# An antibody Fv against a Rieske domain-containing protein

The starting design is an antibody Fv whose heavy and light chains sit across several strands of a Rieske domain-containing protein.

Target sequence: MMPEWLDVGAETDIPLRGARTVKVAGGEEIALFRTGAGTVYALVNACPHKAGPLSQGIVHGDSVTCPLHNWVISLATGEAQGADKGCTPTIPLRVASGRVLICRQSTLGLAA

Starting design: VH: QVQLQESGPGLVKPSQTLSLTCSFSGFSLSTKYLAVGWIRQPSGKGLEWLAYIYSDDKIYYNPSLKSRLTISKDTSKNQVSLKITSVTAADTAVYFCARLIALNIAYWGQGTLVTVSS VL: DIQMTQSTSSLSASVGDRVTITCRASQRIDDDLAWYQQKPGKAVKLLIGYANHLQSGVPSRFSGSGSGTDYTLTISSLQQEDFATYFCQQSYDFPWTFGQGTKLEIK

Binder residues carry H: or L: for the heavy or light chain, and target residues have no prefix. Numbering runs sequentially along each chain rather than following an antibody scheme. All structures and binding outcomes here are computed, not measured.

The heavy chain covers Asp7 to Ala10 and reaches Asp13 and Arg99. In the light chain, CDR-L1 meets Arg94, CDR-L2 lies against Trp5 and Leu101, and CDR-L3 surrounds Ser97. Each mutant is made from the incumbent, the best design so far.

## The CDR-H2, CDR-H3 and light-chain contacts

Imagine a mutant differing from the start only by H:Y60E/L:D93H. How would its affinity compare?

Prediction: Much lower. In the incumbent, H:Tyr60 grazes Arg99, and L:Asp93 has a backbone hydrogen bond with Ser97. The mutant cannot be placed reliably on the target, so contacts do not explain the drop.

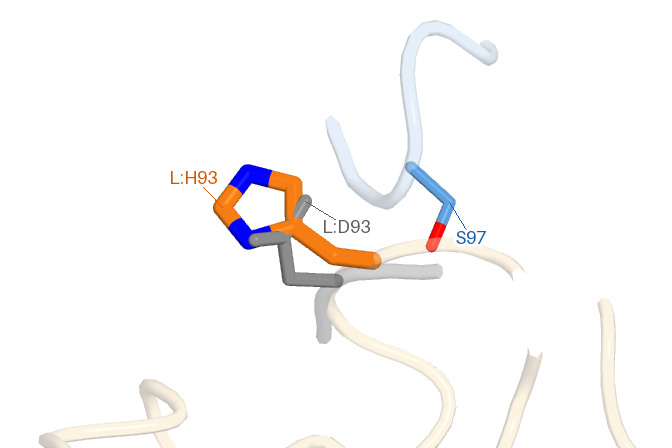
L:D93H beside Ser97, with the old side chain gray, the new one orange and the target blue. In every panel, a dashed line is a polar contact in that particular model; a bond that most other predictions lack is treated as absent in the text.

Would H:A102L/H:L103M bind less well than the incumbent?

Prediction: Yes, far less well. In CDR-H3, H:Ala102 rests on Trp5 and H:Leu103 on Ala96 and Arg99. Bulkier or longer side chains may fit poorly here, but the mutant's pose is too uncertain to tell.

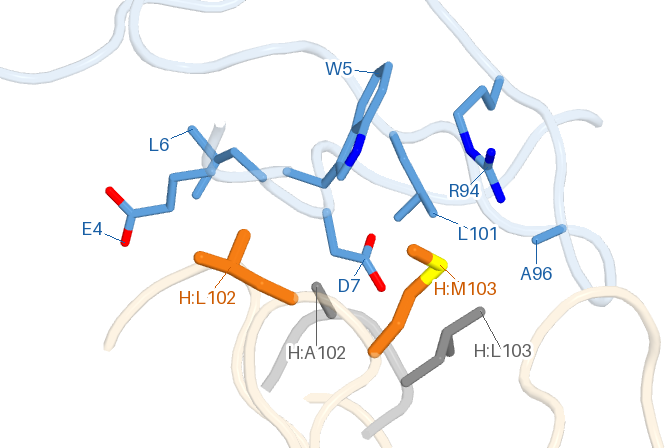
H:A102L/H:L103M near Trp5, Asp7, Ala96 and Leu101.

Say we engineer in H:K58I/L:Y50I. Gain, loss, or no real change in binding?

Prediction: Loss. H:Lys58 touches Ala10 and forms a salt bridge with Asp13, while L:Tyr50 lies against Trp5, Arg94 and Leu101. Isoleucine offers neither charge nor ring, a plausible cost, though no dependable structure shows it.

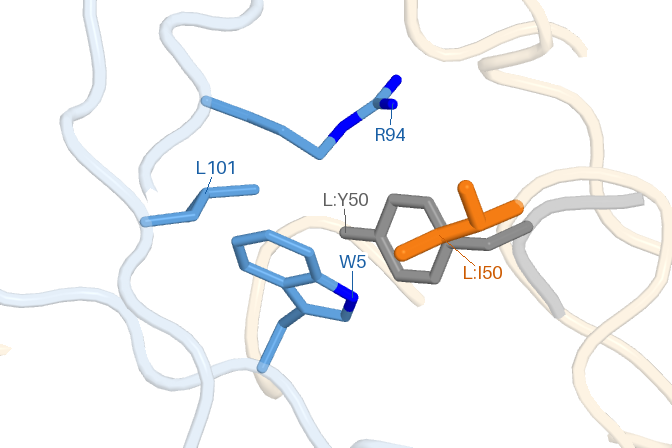
L:Y50I with Trp5, Arg94 and Leu101.

If L:W96H is made, is the result a stronger or weaker binder?

Prediction: Much stronger, and it becomes the incumbent. Histidine keeps the hydrogen bond to Ser97 but gives up tryptophan's packing there. H:Leu103 and L:Phe94 now close against Ser97, and H:Asp56 gains a salt bridge with Arg99, although H:Tyr54 loses its hydrogen bond to Asp7. The smaller ring probably lets neighboring loops settle closer.

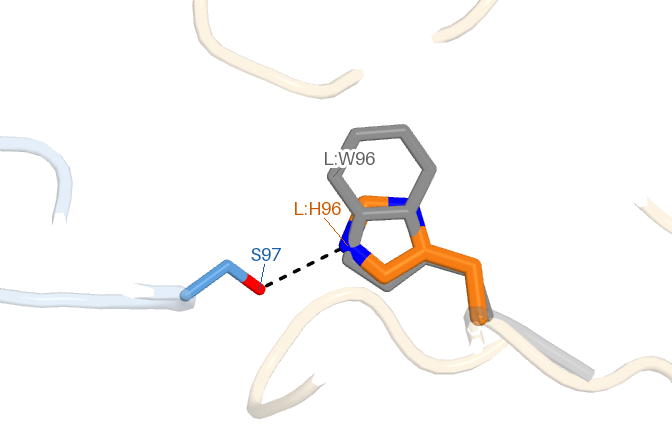
L:W96H beside Ser97.

## Around Arg94 and the Asp7–Asp13 stretch

Imagine the incumbent with H:Y60D/L:D32E. How would its affinity compare?

Prediction: Roughly unchanged, so neither substitution is kept. H:Tyr60 hydrogen-bonds to Arg99 in this incumbent, whereas aspartate finds no lasting contact. L:Glu32 preserves the salt bridge with Arg94 and reaches Ala96. Nearby contacts come and go, and the changes may simply cancel.

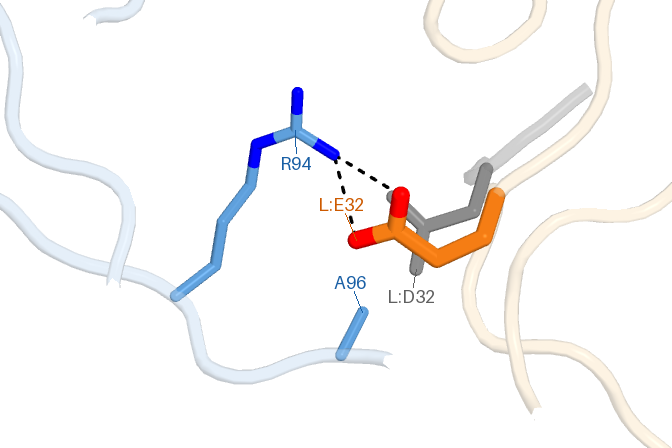
L:D32E with Arg94 and Ala96.

Would L:D32S/L:Y92R bind less well than the incumbent?

Prediction: No, better, and both substitutions are carried forward. L:Ser32 replaces the salt bridge to Arg94 with a hydrogen bond. L:Arg92 retains the backbone hydrogen bonds with Ser97. These contacts do not explain the gain, and neither substitution can take sole credit.

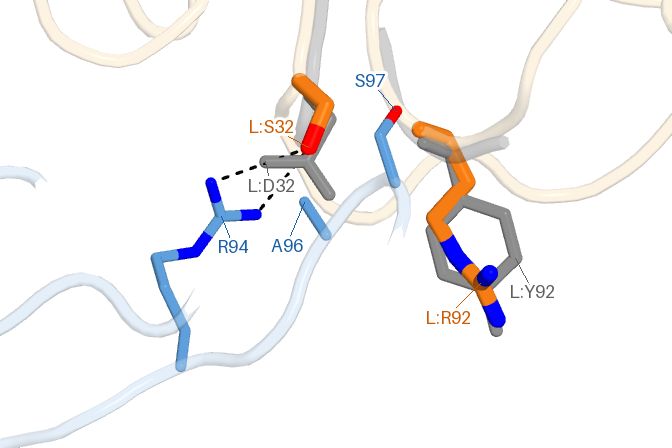
L:D32S/L:Y92R with Arg94, Ala96 and Ser97.

Say we introduce H:Y33V/H:A102K. Gain, loss, or no real change?

Prediction: Loss. H:Tyr33 in CDR-H1 spans Asp7, Val8 and Gly9 and hydrogen-bonds to Arg20; valine reaches only Asp7. H:Ala102 now just brushes the target, while lysine pairs with Glu4 and leans on Trp5. Either the lost ring or the cost of accommodating lysine could outweigh those new contacts.

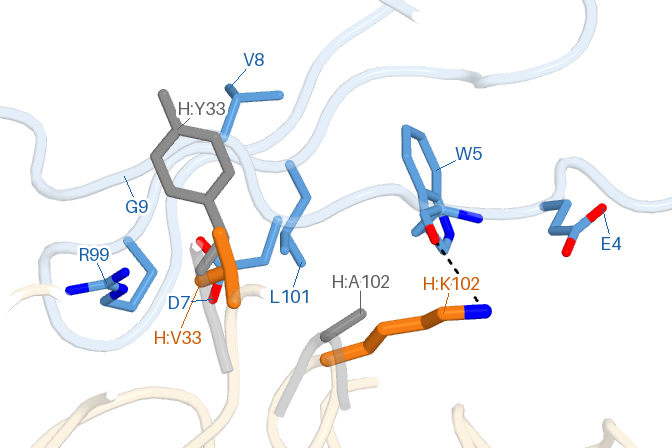
H:Y33V/H:A102K near Glu4, Trp5, Asp7, Val8 and Gly9.

If H:D56S/L:D30K is made, is the binder stronger or weaker?

Prediction: Weaker. Serine removes the like-charge pairing of H:Asp56 with Asp13, but also its salt bridge to Arg99, and H:Lys58 lets go of Ala10 and Asp13. L:Lys30 keeps the backbone hydrogen bond with Arg94 while bringing positive charge near it. Either change could contribute.

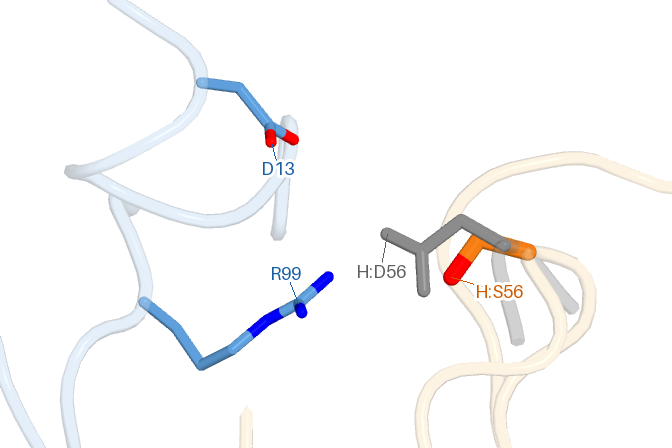
H:D56S with Asp13 and Arg99.

Imagine a mutant differing only by H:D56E/L:S32F. How would its affinity compare?

Prediction: Higher, making it the new incumbent. H:Glu56 still bridges to Arg99 and still lies near Asp13. L:Phe32 trades a hydrogen bond for packing against Arg94, Ala96 and Leu101, as L:Tyr50 relinquishes Arg94 and Leu101. A ring plausibly suits this patch, since arginine offers a flat face and an aliphatic stem, but its effect is not separated from glutamate's.

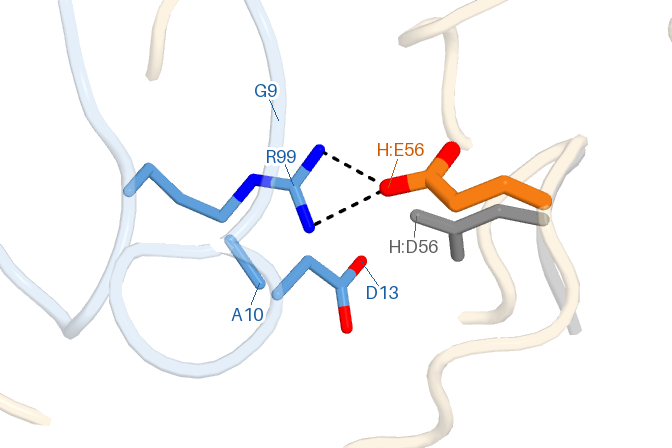
H:D56E with Gly9, Ala10, Asp13 and Arg99.

## The rings facing Arg99, Ala96 and Met2

Would H:Y54D/L:F32E bind less well than the incumbent?

Prediction: Yes, far less well. H:Tyr54 lies against Arg99, as L:Phe32 does against Arg94. Acids might seem natural partners for arginines, yet no trustworthy pose emerges. Losing both packing surfaces is a possible reason.

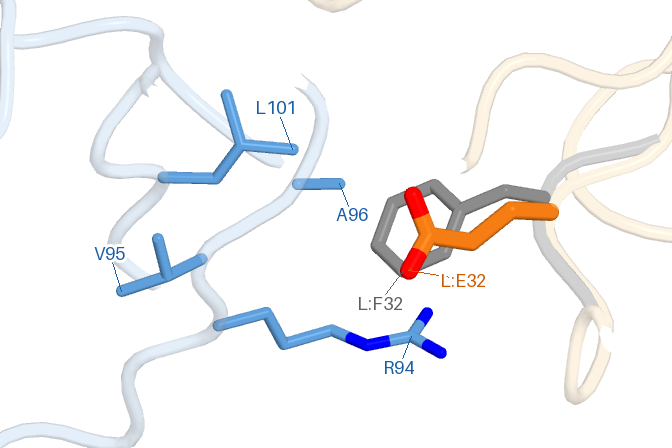
L:F32E laid onto the incumbent's pose, with Arg94, Val95, Ala96 and Leu101.

Say we engineer in H:Y54V/L:H53Y. Gain, loss, or no real change?

Prediction: Loss. H:Val54 still touches Arg99, and L:Tyr53 meets Met2 and Pro3 as histidine does. H:Tyr60 and H:Ala102 even add packing, so the contacts leave the loss unexplained.

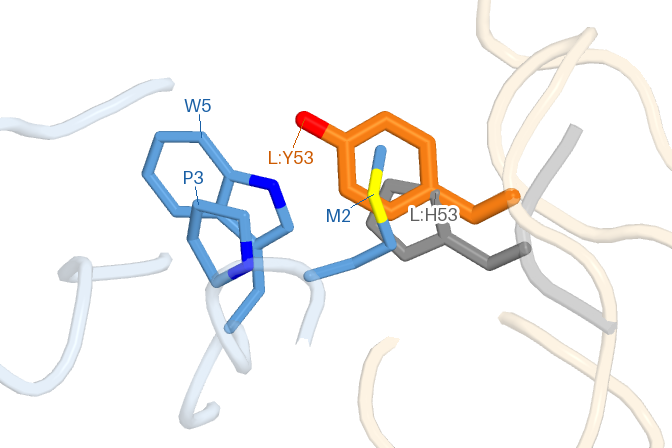
L:H53Y with Met2, Pro3 and Trp5.

If H:Y54L/L:F32V is made, is the result stronger or weaker?

Prediction: Weaker. H:Leu54 only skims Asp7 and Arg99, and L:Val32 holds just Ala96. L:Tyr50 returns to Arg94 and Leu101, while L:Asp93 loses its bond with Ser97. Hydrophobic character alone seems insufficient to replace the two rings.

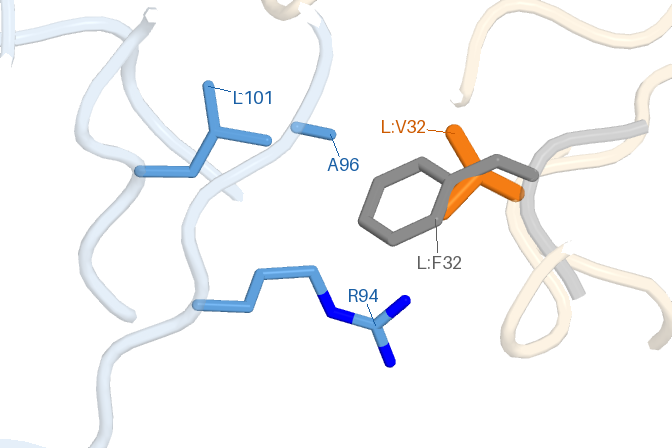
L:F32V with Arg94, Ala96 and Leu101.

Imagine H:Y54A/L:F32M instead. How would its affinity compare with the incumbent's?

Prediction: Lower. H:Ala54 scarcely reaches Arg99, and L:Met32 retains only Ala96. H:Tyr60 and H:Ala102 pick up contacts, but L:Phe94 leaves Ser97. Reduced coverage of the two arginines may be responsible.

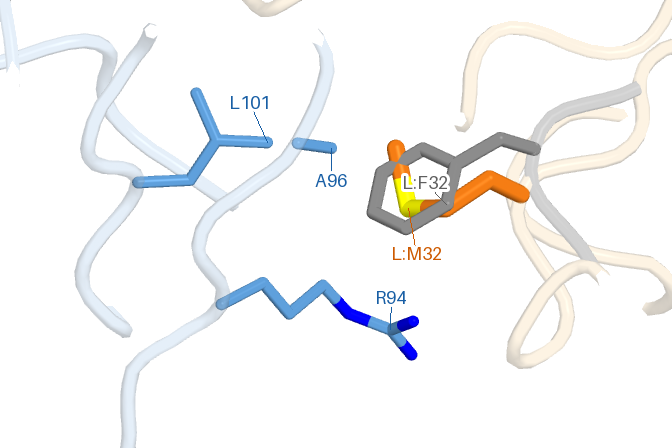
L:F32M with Arg94, Ala96 and Leu101.

## CDR-H1 and the Arg94–Ser97 segment

Would H:Y33V alone bind less well than the incumbent?

Prediction: No, about as well, and the incumbent stays. Valine keeps Asp7 and loses Val8, Gly9 and Arg20, so those contacts appear dispensable. This casts suspicion on lysine in H:Y33V/H:A102K, although that mutant comes from a different incumbent.

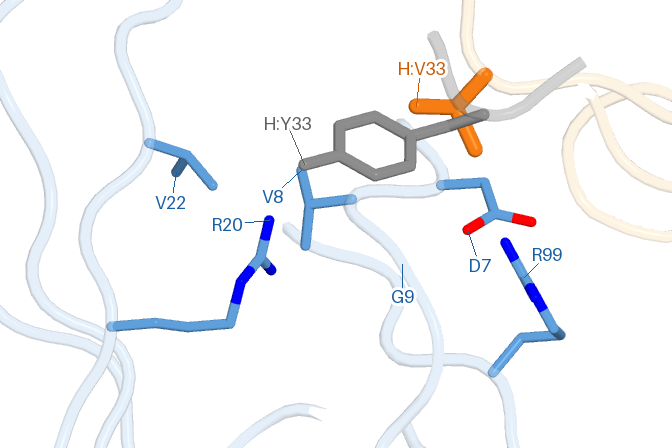
H:Y33V near Asp7, Val8, Gly9 and Arg20.

Say we introduce L:D93S. Gain, loss, or no real change?

Prediction: No real change, and the substitution is not kept. Serine makes the same backbone hydrogen bond with Ser97, which suggests that aspartate's charge matters little here.

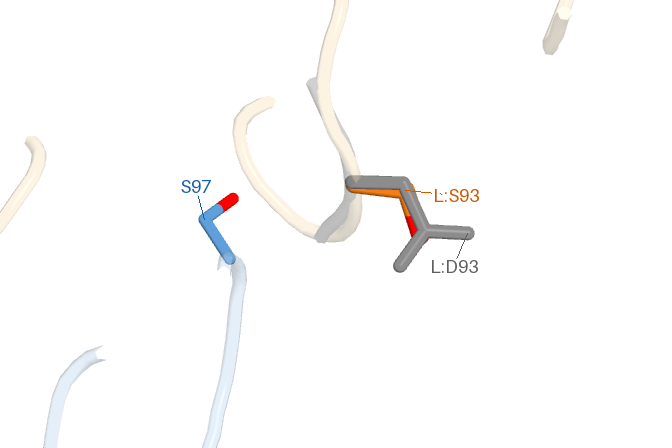
L:D93S beside Ser97.

If L:F32A/L:R92K is made, is the binder stronger or weaker?

Prediction: Weaker. L:Lys92 preserves the charge and the backbone bonds with Ser97, whereas L:Ala32 hardly reaches Arg94 and leaves Ala96 and Leu101. L:Tyr50 regains Leu101, and H:Lys58 slips off Ala10. The missing ring is the likelier cause, though it is not tested alone.

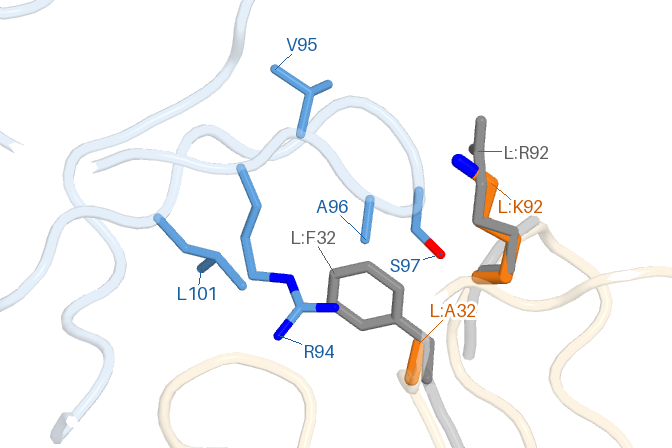
L:F32A/L:R92K near Arg94, Ala96, Ser97 and Leu101.

## The whole interface

The best design carries H:D56E/L:D32F/L:Y92R/L:W96H and is predicted to bind far better than the start, with a confidently modelled interface.

Final design: VH: QVQLQESGPGLVKPSQTLSLTCSFSGFSLSTKYLAVGWIRQPSGKGLEWLAYIYSEDKIYYNPSLKSRLTISKDTSKNQVSLKITSVTAADTAVYFCARLIALNIAYWGQGTLVTVSS VL: DIQMTQSTSSLSASVGDRVTITCRASQRIDDFLAWYQQKPGKAVKLLIGYANHLQSGVPSRFSGSGSGTDYTLTISSLQQEDFATYFCQQSRDFPHTFGQGTKLEIK

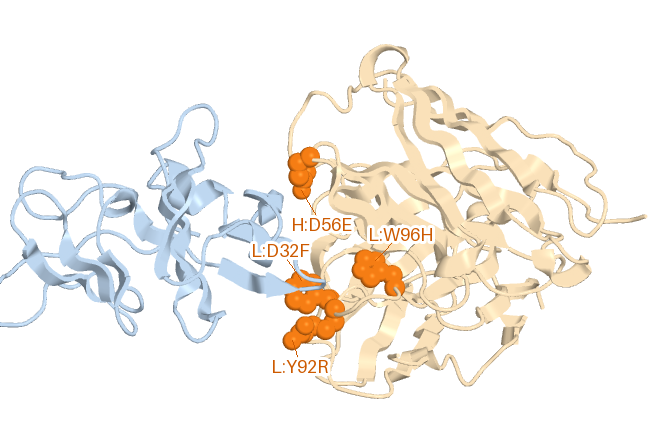
The final complex, with the target pale blue, the binder pale orange and side chains that differ from the start as orange spheres.

Around Ser97, the predictions favor L:His96 over the bulkier tryptophan, the only gain traced to a single substitution. L:Ser91, L:Arg92 and L:Asp93 hold the same serine through backbone hydrogen bonds, which persist through several side-chain changes.

Around the arginines, they favor aromatic rings: L:Phe32 over Arg94, Ala96 and Leu101, and H:Tyr54 against Arg99. They also favor an acid at H:56 for Arg99, lysine at H:58 for Asp13, and a small H:Ala102 beside H:Leu103. These preferences all rest on paired substitutions and are less certain.

H:33 tolerates valine and L:93 tolerates serine. The predictions argue against enlarging H:102, removing the CDR-H2 salt bridges, or exchanging the two arginine-facing rings for aliphatic side chains or, above all, for a pair of acids.